# Side-chain replacements in a nanobody against a virion structural protein

Target, a virion structural protein: MTFSVSKYKEKAPQIEAVEFRDMADAGLLANFAKAESFNAHVPNGELTLFLTASRFITLSVSDVLIKNGEEVSVMKGEDFYKQYEPA

Starting nanobody (the binder), numbered sequentially along the chain: EVQLVESGGGVVQPGRSLRLSCAASGFTISDYAMHWVRQAPGKGLEWIGNIRRGGRLLYNPSLKSLVTISRDDSTNTLYLQMNSLRAEDTAIYYCARQDDSVKVVDVENFDYWGKGTLVTVSS

The two are predicted to dock like this:
């Protein structure tokens, strides 16, 4: 029986993500995040997703909404595309 | 040192109004997002609303018609006006501070909290 050492690499983690591009997508973003409701502030391009009674997320246009399992978060688009690639 | 002190709580009859105050020291409240949060007996924390830099308001959609948040910059004081109070509004009410740039708001992560003031709505 031969002893051997093998190289392995860790599997890349997979997340789901969607960029906030257009306020018209507010409802779709809310459904993606499983938000209970949302508030849209069109002049500033801000979308607030109310996740629970104690947690909400505010998105600006070009931010990316990220779902990792059940955890929802947000990144600026410029930072997201530096860190993540399509699967 | 940053401090937040709530006041104005007490026993009030259903249908009445009450205004809570939050006196801030050690910082200027207009530089931050200032929040109101409550916790009813045996329940989790419930975010009520905030006032951000520039005075923009956001409310919990479930409570929007019942509450009004305001800020007096000259006295460095945050207010919560509550109207048409009901038994289910019985809770400890807290004010809290957060950096205005934070996009993900979770009440468990606010950086400074007041001690709370108890409001009891009882007939």
């Amino acid at each position: 029986m031969t002893f051997s050492v093998s190289k392995y690499k860790e599997k890349a983690p997979q997340i789901e993500a969607v960029e906030f591009r257009d306020m018209a997508d507010a409802g779709l973003l809310a459904n993606f995040a499983k938000a209970e409701s949302f508030n849209a502030h069109v002049p500033n391009g801000e979308l607030t997703l109310f996740l629970t009674a104690s947690r909400f997320i505010t998105l600006s246009v070009s931010d990316v909404l990220i779902k990792n399992g059940e955890e929802v978060s947000v990144m600026k688009g410029e930072d997201f595309y530096k860190q993540y690639e399509p699967a | 040192e940053v401090q937040l002190v709530e006041s104005g709580g007490g026993v009030v009859q259903p249908g009445r109004s009450l205004r809570l105050s939050c006196a801030a020291s050690g910082f200027t409240i207009s530089d931050y997002a200032m929040h109101w949060v409550r916790q009813a007996p045996g329940k989790g924390l419930e975010w009520i609303g905030n006032i951000r830099r520039g005075g923009r308001l956001l409310y919990n959609p479930s409570l929007k018609s019942l509450v009004t948040i305001s800020r007096d910059d000259s006295t460095n004081t945050l207010y919560l006006q509550m109207n048409s109070l009901r038994a289910e509004d019985t809770a400890i009410y807290y004010c809290a501070r957060q950096d205005d740039s934070v996009k993900v708001v979770d009440v468990e992560n606010f950086d400074y909290w007041g001690k709370g003031t108890l409001v009891t709505v009882s007939s």

All structures and outcomes were computed rather than measured, so every effect on binding is a prediction.

Step 1. R56N and L58Y were made together in the binder's CDR2. Arg56 had formed a salt bridge with target Glu46 and touched target His41 and Asn44, while Leu58 had rested against target Asn39, Thr48, Phe50 and Phe56. The pair greatly weakened predicted binding, and the starting design remained the reference, the best design so far. No reliable bound arrangement emerged. The larger tyrosine may have crowded its site, but the two effects could not be separated.

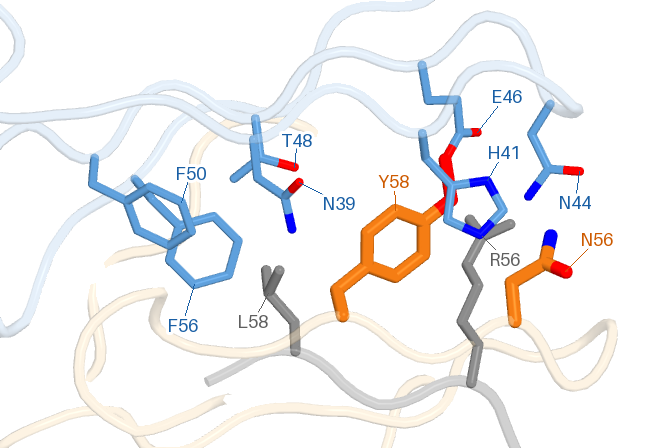
R56N and L58Y (old side chains gray, new ones orange) with target Asn39, His41, Asn44, Glu46, Thr48, Phe50 and Phe56 (blue). Each close-up shows one of several predicted models, with close polar atoms joined by dashes; the text goes by what most predictions agree on, which may be fewer bonds.

Step 2. L58H replaced the same leucine, and D106Q neutralized a CDR3 aspartate that had paired with target Arg55. The variant came out far behind the reference in predicted binding and could not be placed with confidence. A polar ring beside the target's phenylalanines, the missing charge, or both could have been responsible.

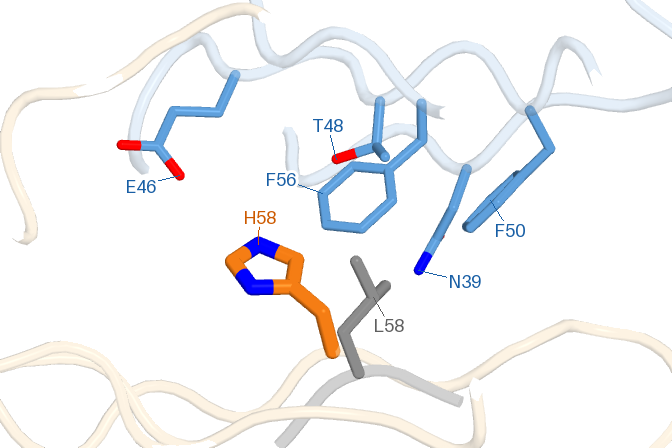
L58H with target Asn39, Glu46, Thr48, Phe50 and Phe56.

Step 3. V105Y enlarged a CDR3 valine that had lain against target Phe56 and shared a backbone hydrogen bond with it. The computed verdict was severe impairment, with no dependable pose. The bulky ring may have kept the two backbones from pairing.

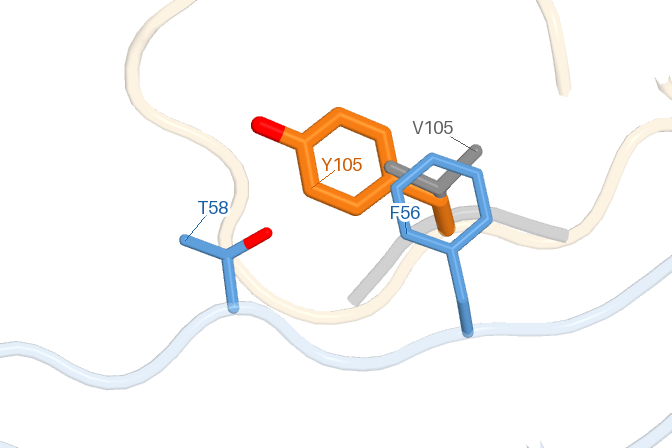
V105Y with target Phe56 and Thr58.

Step 4. L58I exchanged the binder leucine on target Asn39, Thr48, Phe50 and Phe56 for its isomer. The modelled grip loosened sharply, and the binder's placement became uncertain. Isoleucine is similarly hydrophobic but branches nearer the backbone, which suggested that shape mattered at this site.

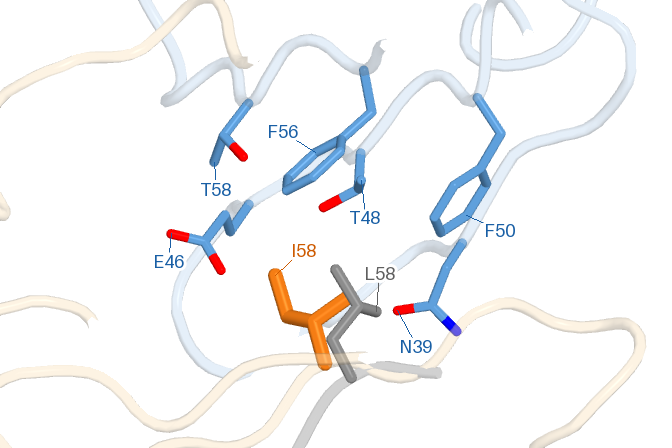
L58I with target Asn39, Thr48, Phe50, Phe56 and their neighbors.

Step 5. Q98R added a positive charge at a CDR3 position that had made no lasting contact with the target. It left predicted binding about as it was and was not kept. The arginine did not engage the target either, which probably explained the indifference.

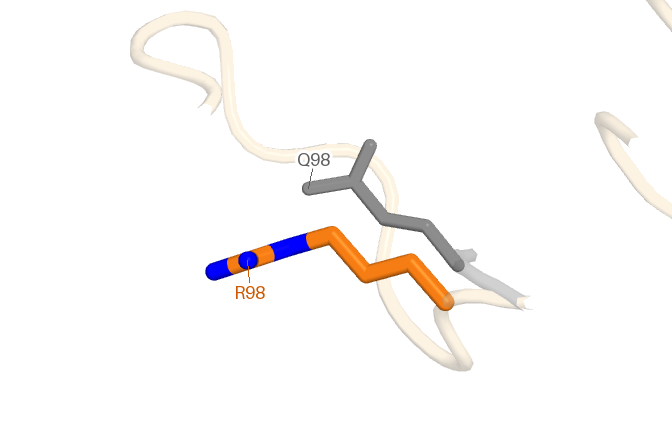
Q98R, with no target residue close enough to be drawn.

Step 6. R52E reversed the charge of a CDR2 arginine that had formed a salt bridge with target Glu46. The variant came out roughly level with the reference in the prediction, and Arg52 stayed. The glutamate found no steady partner on the target, so this salt bridge appeared dispensable, perhaps because binder Arg56 could still pair with the same acid.

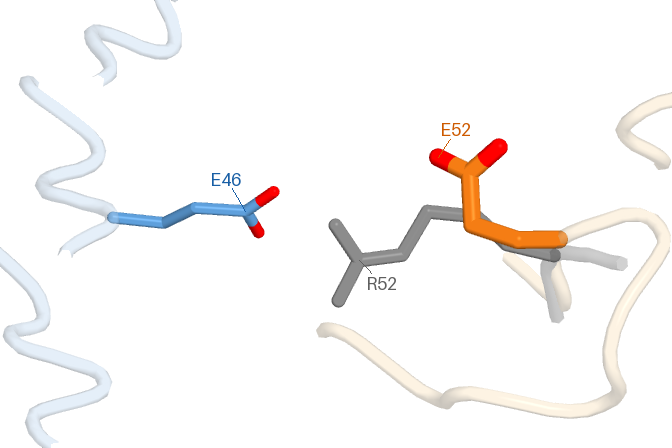
R52E with target Glu46.

Step 7. V105I and V107T altered two CDR3 valines that had touched target Phe56 and Ser54, respectively, each also bonding to its partner backbone to backbone. The verdict for predicted binding was a large impairment, and no trustworthy complex was obtained. Extra bulk at binder position 105 or a hydroxyl at 107 may have disturbed the pairing, though neither was tested alone.

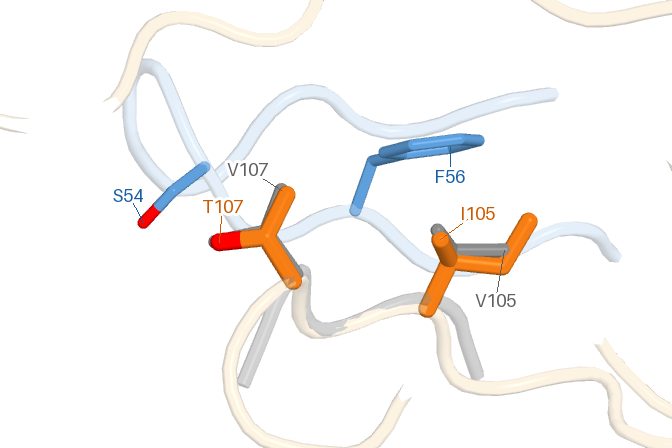
V105I and V107T with target Ser54 and Phe56.

Step 8. R56I put a hydrophobic residue in place of the binder arginine that had reached target His41, Asn44 and Glu46. The predicted grip neither tightened nor loosened appreciably, and the reference stood. Ile56 only grazed target Asn44, implying that the arginine's contacts had brought little net benefit, as is common for salt bridges that compete with water.

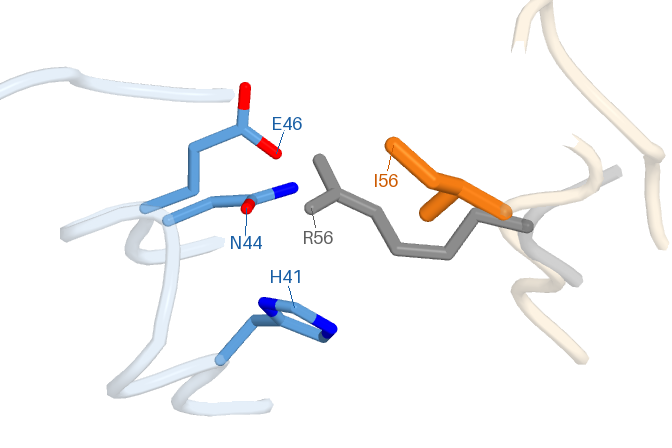
R56I with target His41, Asn44 and Glu46.

Step 9. S101F placed an aromatic ring at a CDR3 position that had lacked any stable target contact. The replacement strengthened predicted binding, and the variant became the reference. Phe101 did not engage the target itself, but elsewhere the binder's own Glu46 now met target Ala53, and binder Val104 reached target Ser73. An indirect effect on loop conformation was plausible, although the contacts did not establish it.

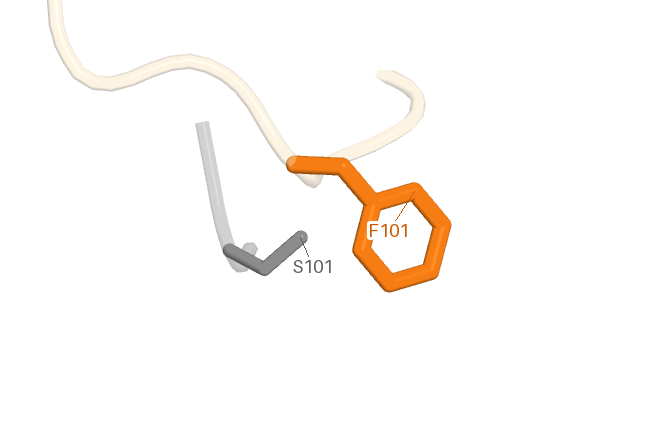
S101F, with no target residue near enough to be shown.

Step 10. V107L lengthened the binder valine that had sat against target Ser54 and bonded to its backbone. The variant fell far behind the reference in computed binding and had no well-defined pose. A short, β-branched residue favors an extended backbone, and leucine may have fitted this paired segment less well.

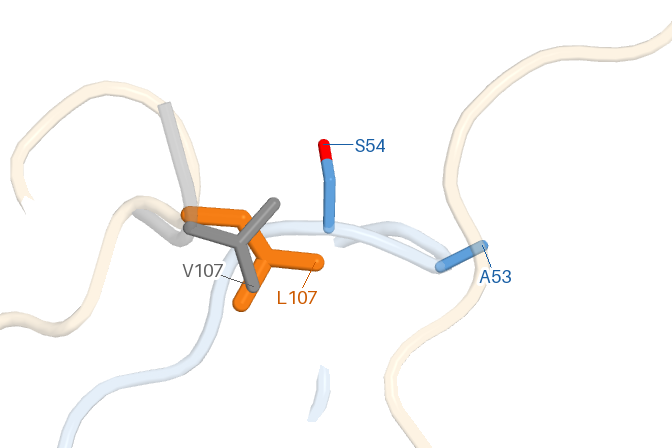
V107L with target Ala53 and Ser54.

Step 11. R56L and V104E were introduced together. In the reference, binder Arg56 had paired with target Glu46, and binder Val104 had touched target Ile57 and Ser73. The predicted verdict was improvement, and both replacements were carried forward. Leu56 lay against target His41. Glu104 kept the valine's contacts, formed a salt bridge with target Arg55, and both touched target Val74 and hydrogen-bonded to its backbone. Glutamate seemed suited to the site, having a nonpolar stem and a charged tip, but this step alone could not assign the credit.

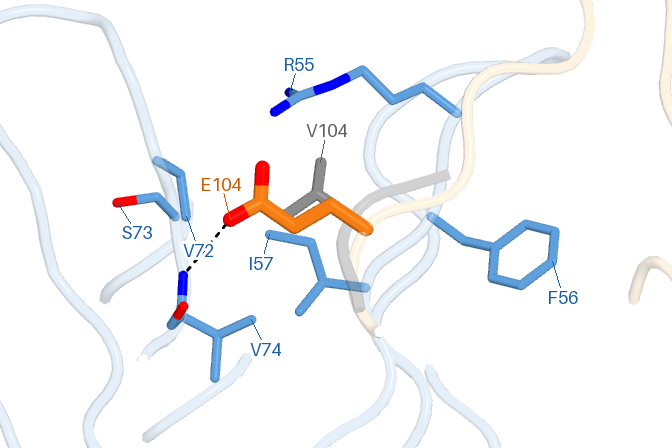
V104E with target Arg55, Ile57, Ser73, Val74 and their neighbors.

Step 12. K103T and E104W changed adjacent CDR3 residues. Lys103 had formed a salt bridge with target Asp63, touched target Val74 and shared a backbone hydrogen bond with target Thr58, while Glu104 had made the contacts just described. The modelled grip loosened greatly, leaving no credible bound arrangement. Removing both charges probably contributed, and the indole may also have been too large.

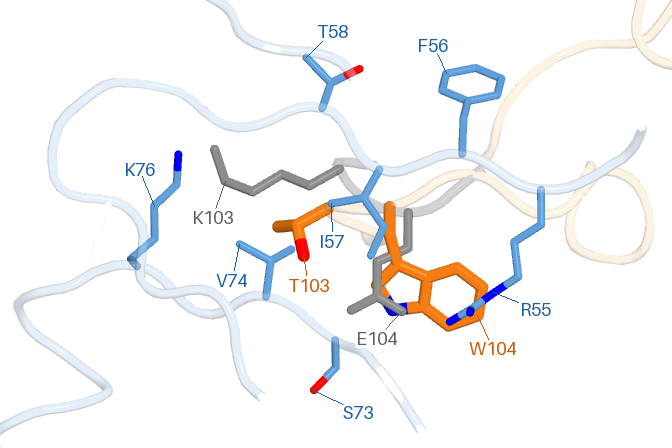
K103T and E104W with target Arg55, Ile57, Thr58, Ser73, Val74 and their neighbors.

Step 13. V105Y was made again, now on the updated reference, where the valine still contacted target Phe56 and bonded to its backbone. It greatly weakened predicted binding, and the binder again could not be placed reliably. The intervening replacements had apparently made this position no more tolerant of a ring.

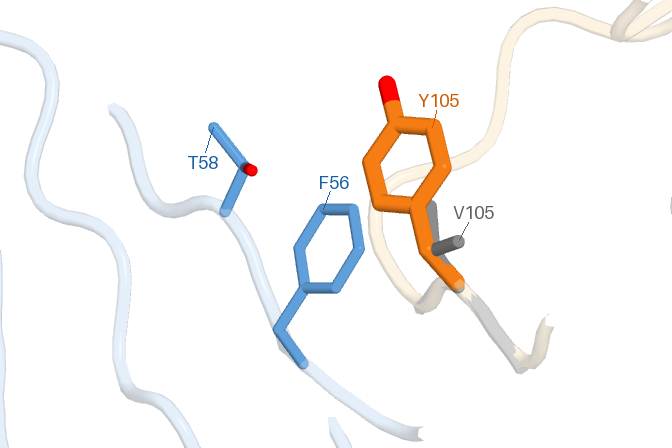
V105Y with target Phe56 and Thr58.

Step 14. L56R restored the original arginine in place of the binder leucine that had leaned on target His41. In predicted binding the variant came out about level with the reference, so Leu56 was retained. Arg56 touched target His41 and regained the salt bridge with target Glu46. Because this reversal made little difference, V104E was the likely source of the gain in step 11.

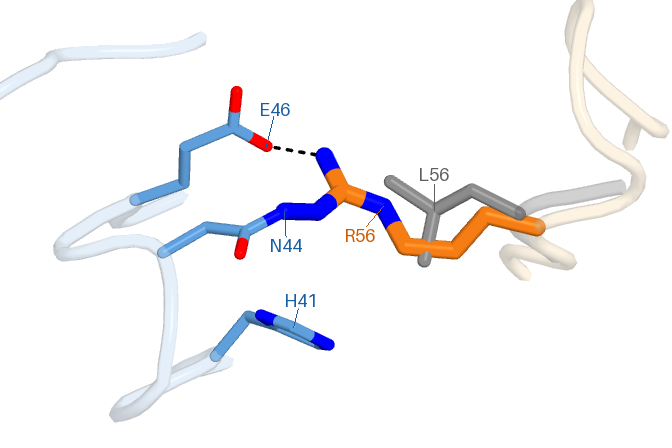
L56R with target His41, Asn44 and Glu46.

Step 15. E104L and V105R replaced the binder glutamate that had engaged target Arg55, Ile57, Ser73 and Val74, and the valine on target Phe56. The computed verdict was a large impairment. Leu104 touched only target Arg55 and Ile57, without the salt bridge or hydrogen bond, and binder Asp106 resumed pairing with target Arg55. Arg105 preserved both the backbone bond and the contact with target Phe56. The cost may have come from losing the glutamate's interactions, from the long charged side chain at 105, or from both.

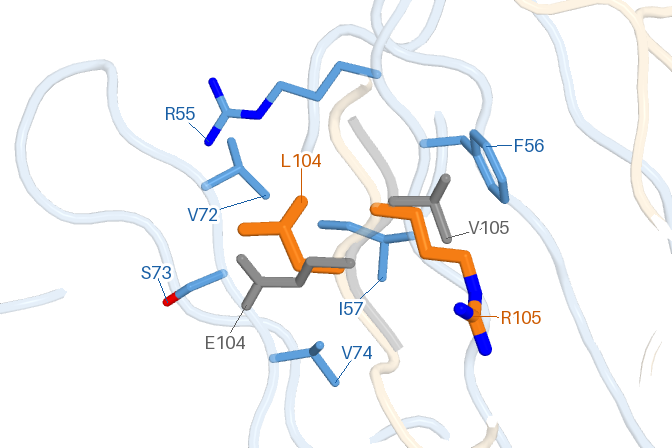
E104L and V105R with target Arg55, Phe56, Ile57, Val72, Ser73 and Val74.

Step 16. F110L reduced the size of a CDR3 residue that had made no persistent contact with the target. The predicted grip tightened, and the variant became the reference. Leu110 made no persistent contact either, so the interface contacts did not explain the gain.

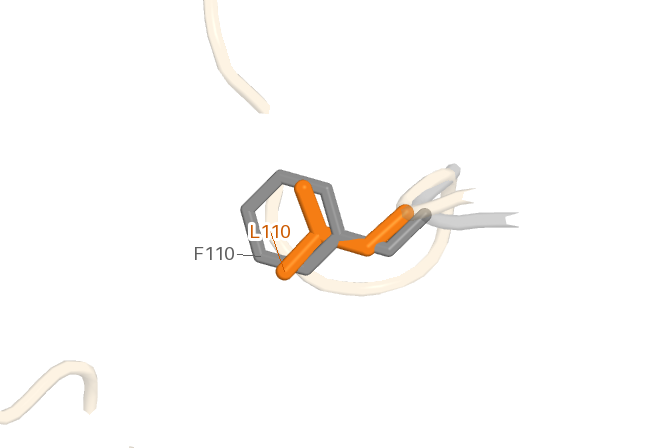
F110L, with no target residue close enough to be drawn.

The best design overall carried R56L, S101F, V104E and F110L. Its predicted binding was far better than that of the starting nanobody, and its interface was modelled with confidence.

Final sequence: EVQLVESGGGVVQPGRSLRLSCAASGFTISDYAMHWVRQAPGKGLEWIGNIRRGGLLLYNPSLKSLVTISRDDSTNTLYLQMNSLRAEDTAIYYCARQDDFVKEVDVENLDYWGKGTLVTVSS

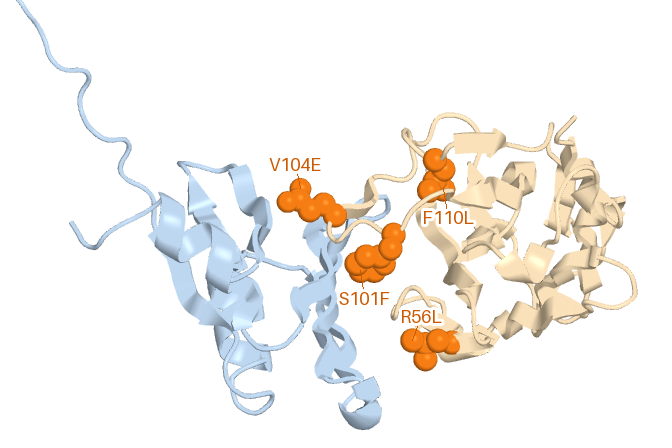
The whole final complex, with the target in pale blue, the binder in pale orange and the side chains that differ from the start as orange spheres.

Taken together, the predictions favored a binder whose CDR3 residues 103, 105 and 107 paired backbone to backbone with target Thr58, Phe56 and Ser54. Along that segment they favored compact valines at 105 and 107 and a glutamate at 104, able to reach both target Arg55 and the backbone of target Val74. Binder Lys103 supplied a positive charge opposite target Asp63, though it was never changed alone. In CDR2, leucine was preferred at 58, against target Asn39, Thr48 and Phe50. The untested framework residues Trp47 and Pro61 also covered target Phe50, with Trp47 extending to target Phe56 and the backbone of target Ala53.

Binder position 56 accepted arginine or an aliphatic residue, and either salt bridge to target Glu46 could be given up singly. Phe101 and Leu110 were favored in the binder despite having no steady contact with the target. The predictions argued against larger side chains at binder positions 105 and 107 and against even a conservative replacement of Leu58. They also cautioned against removing the charges at 103 and 104, although that evidence came only from paired replacements.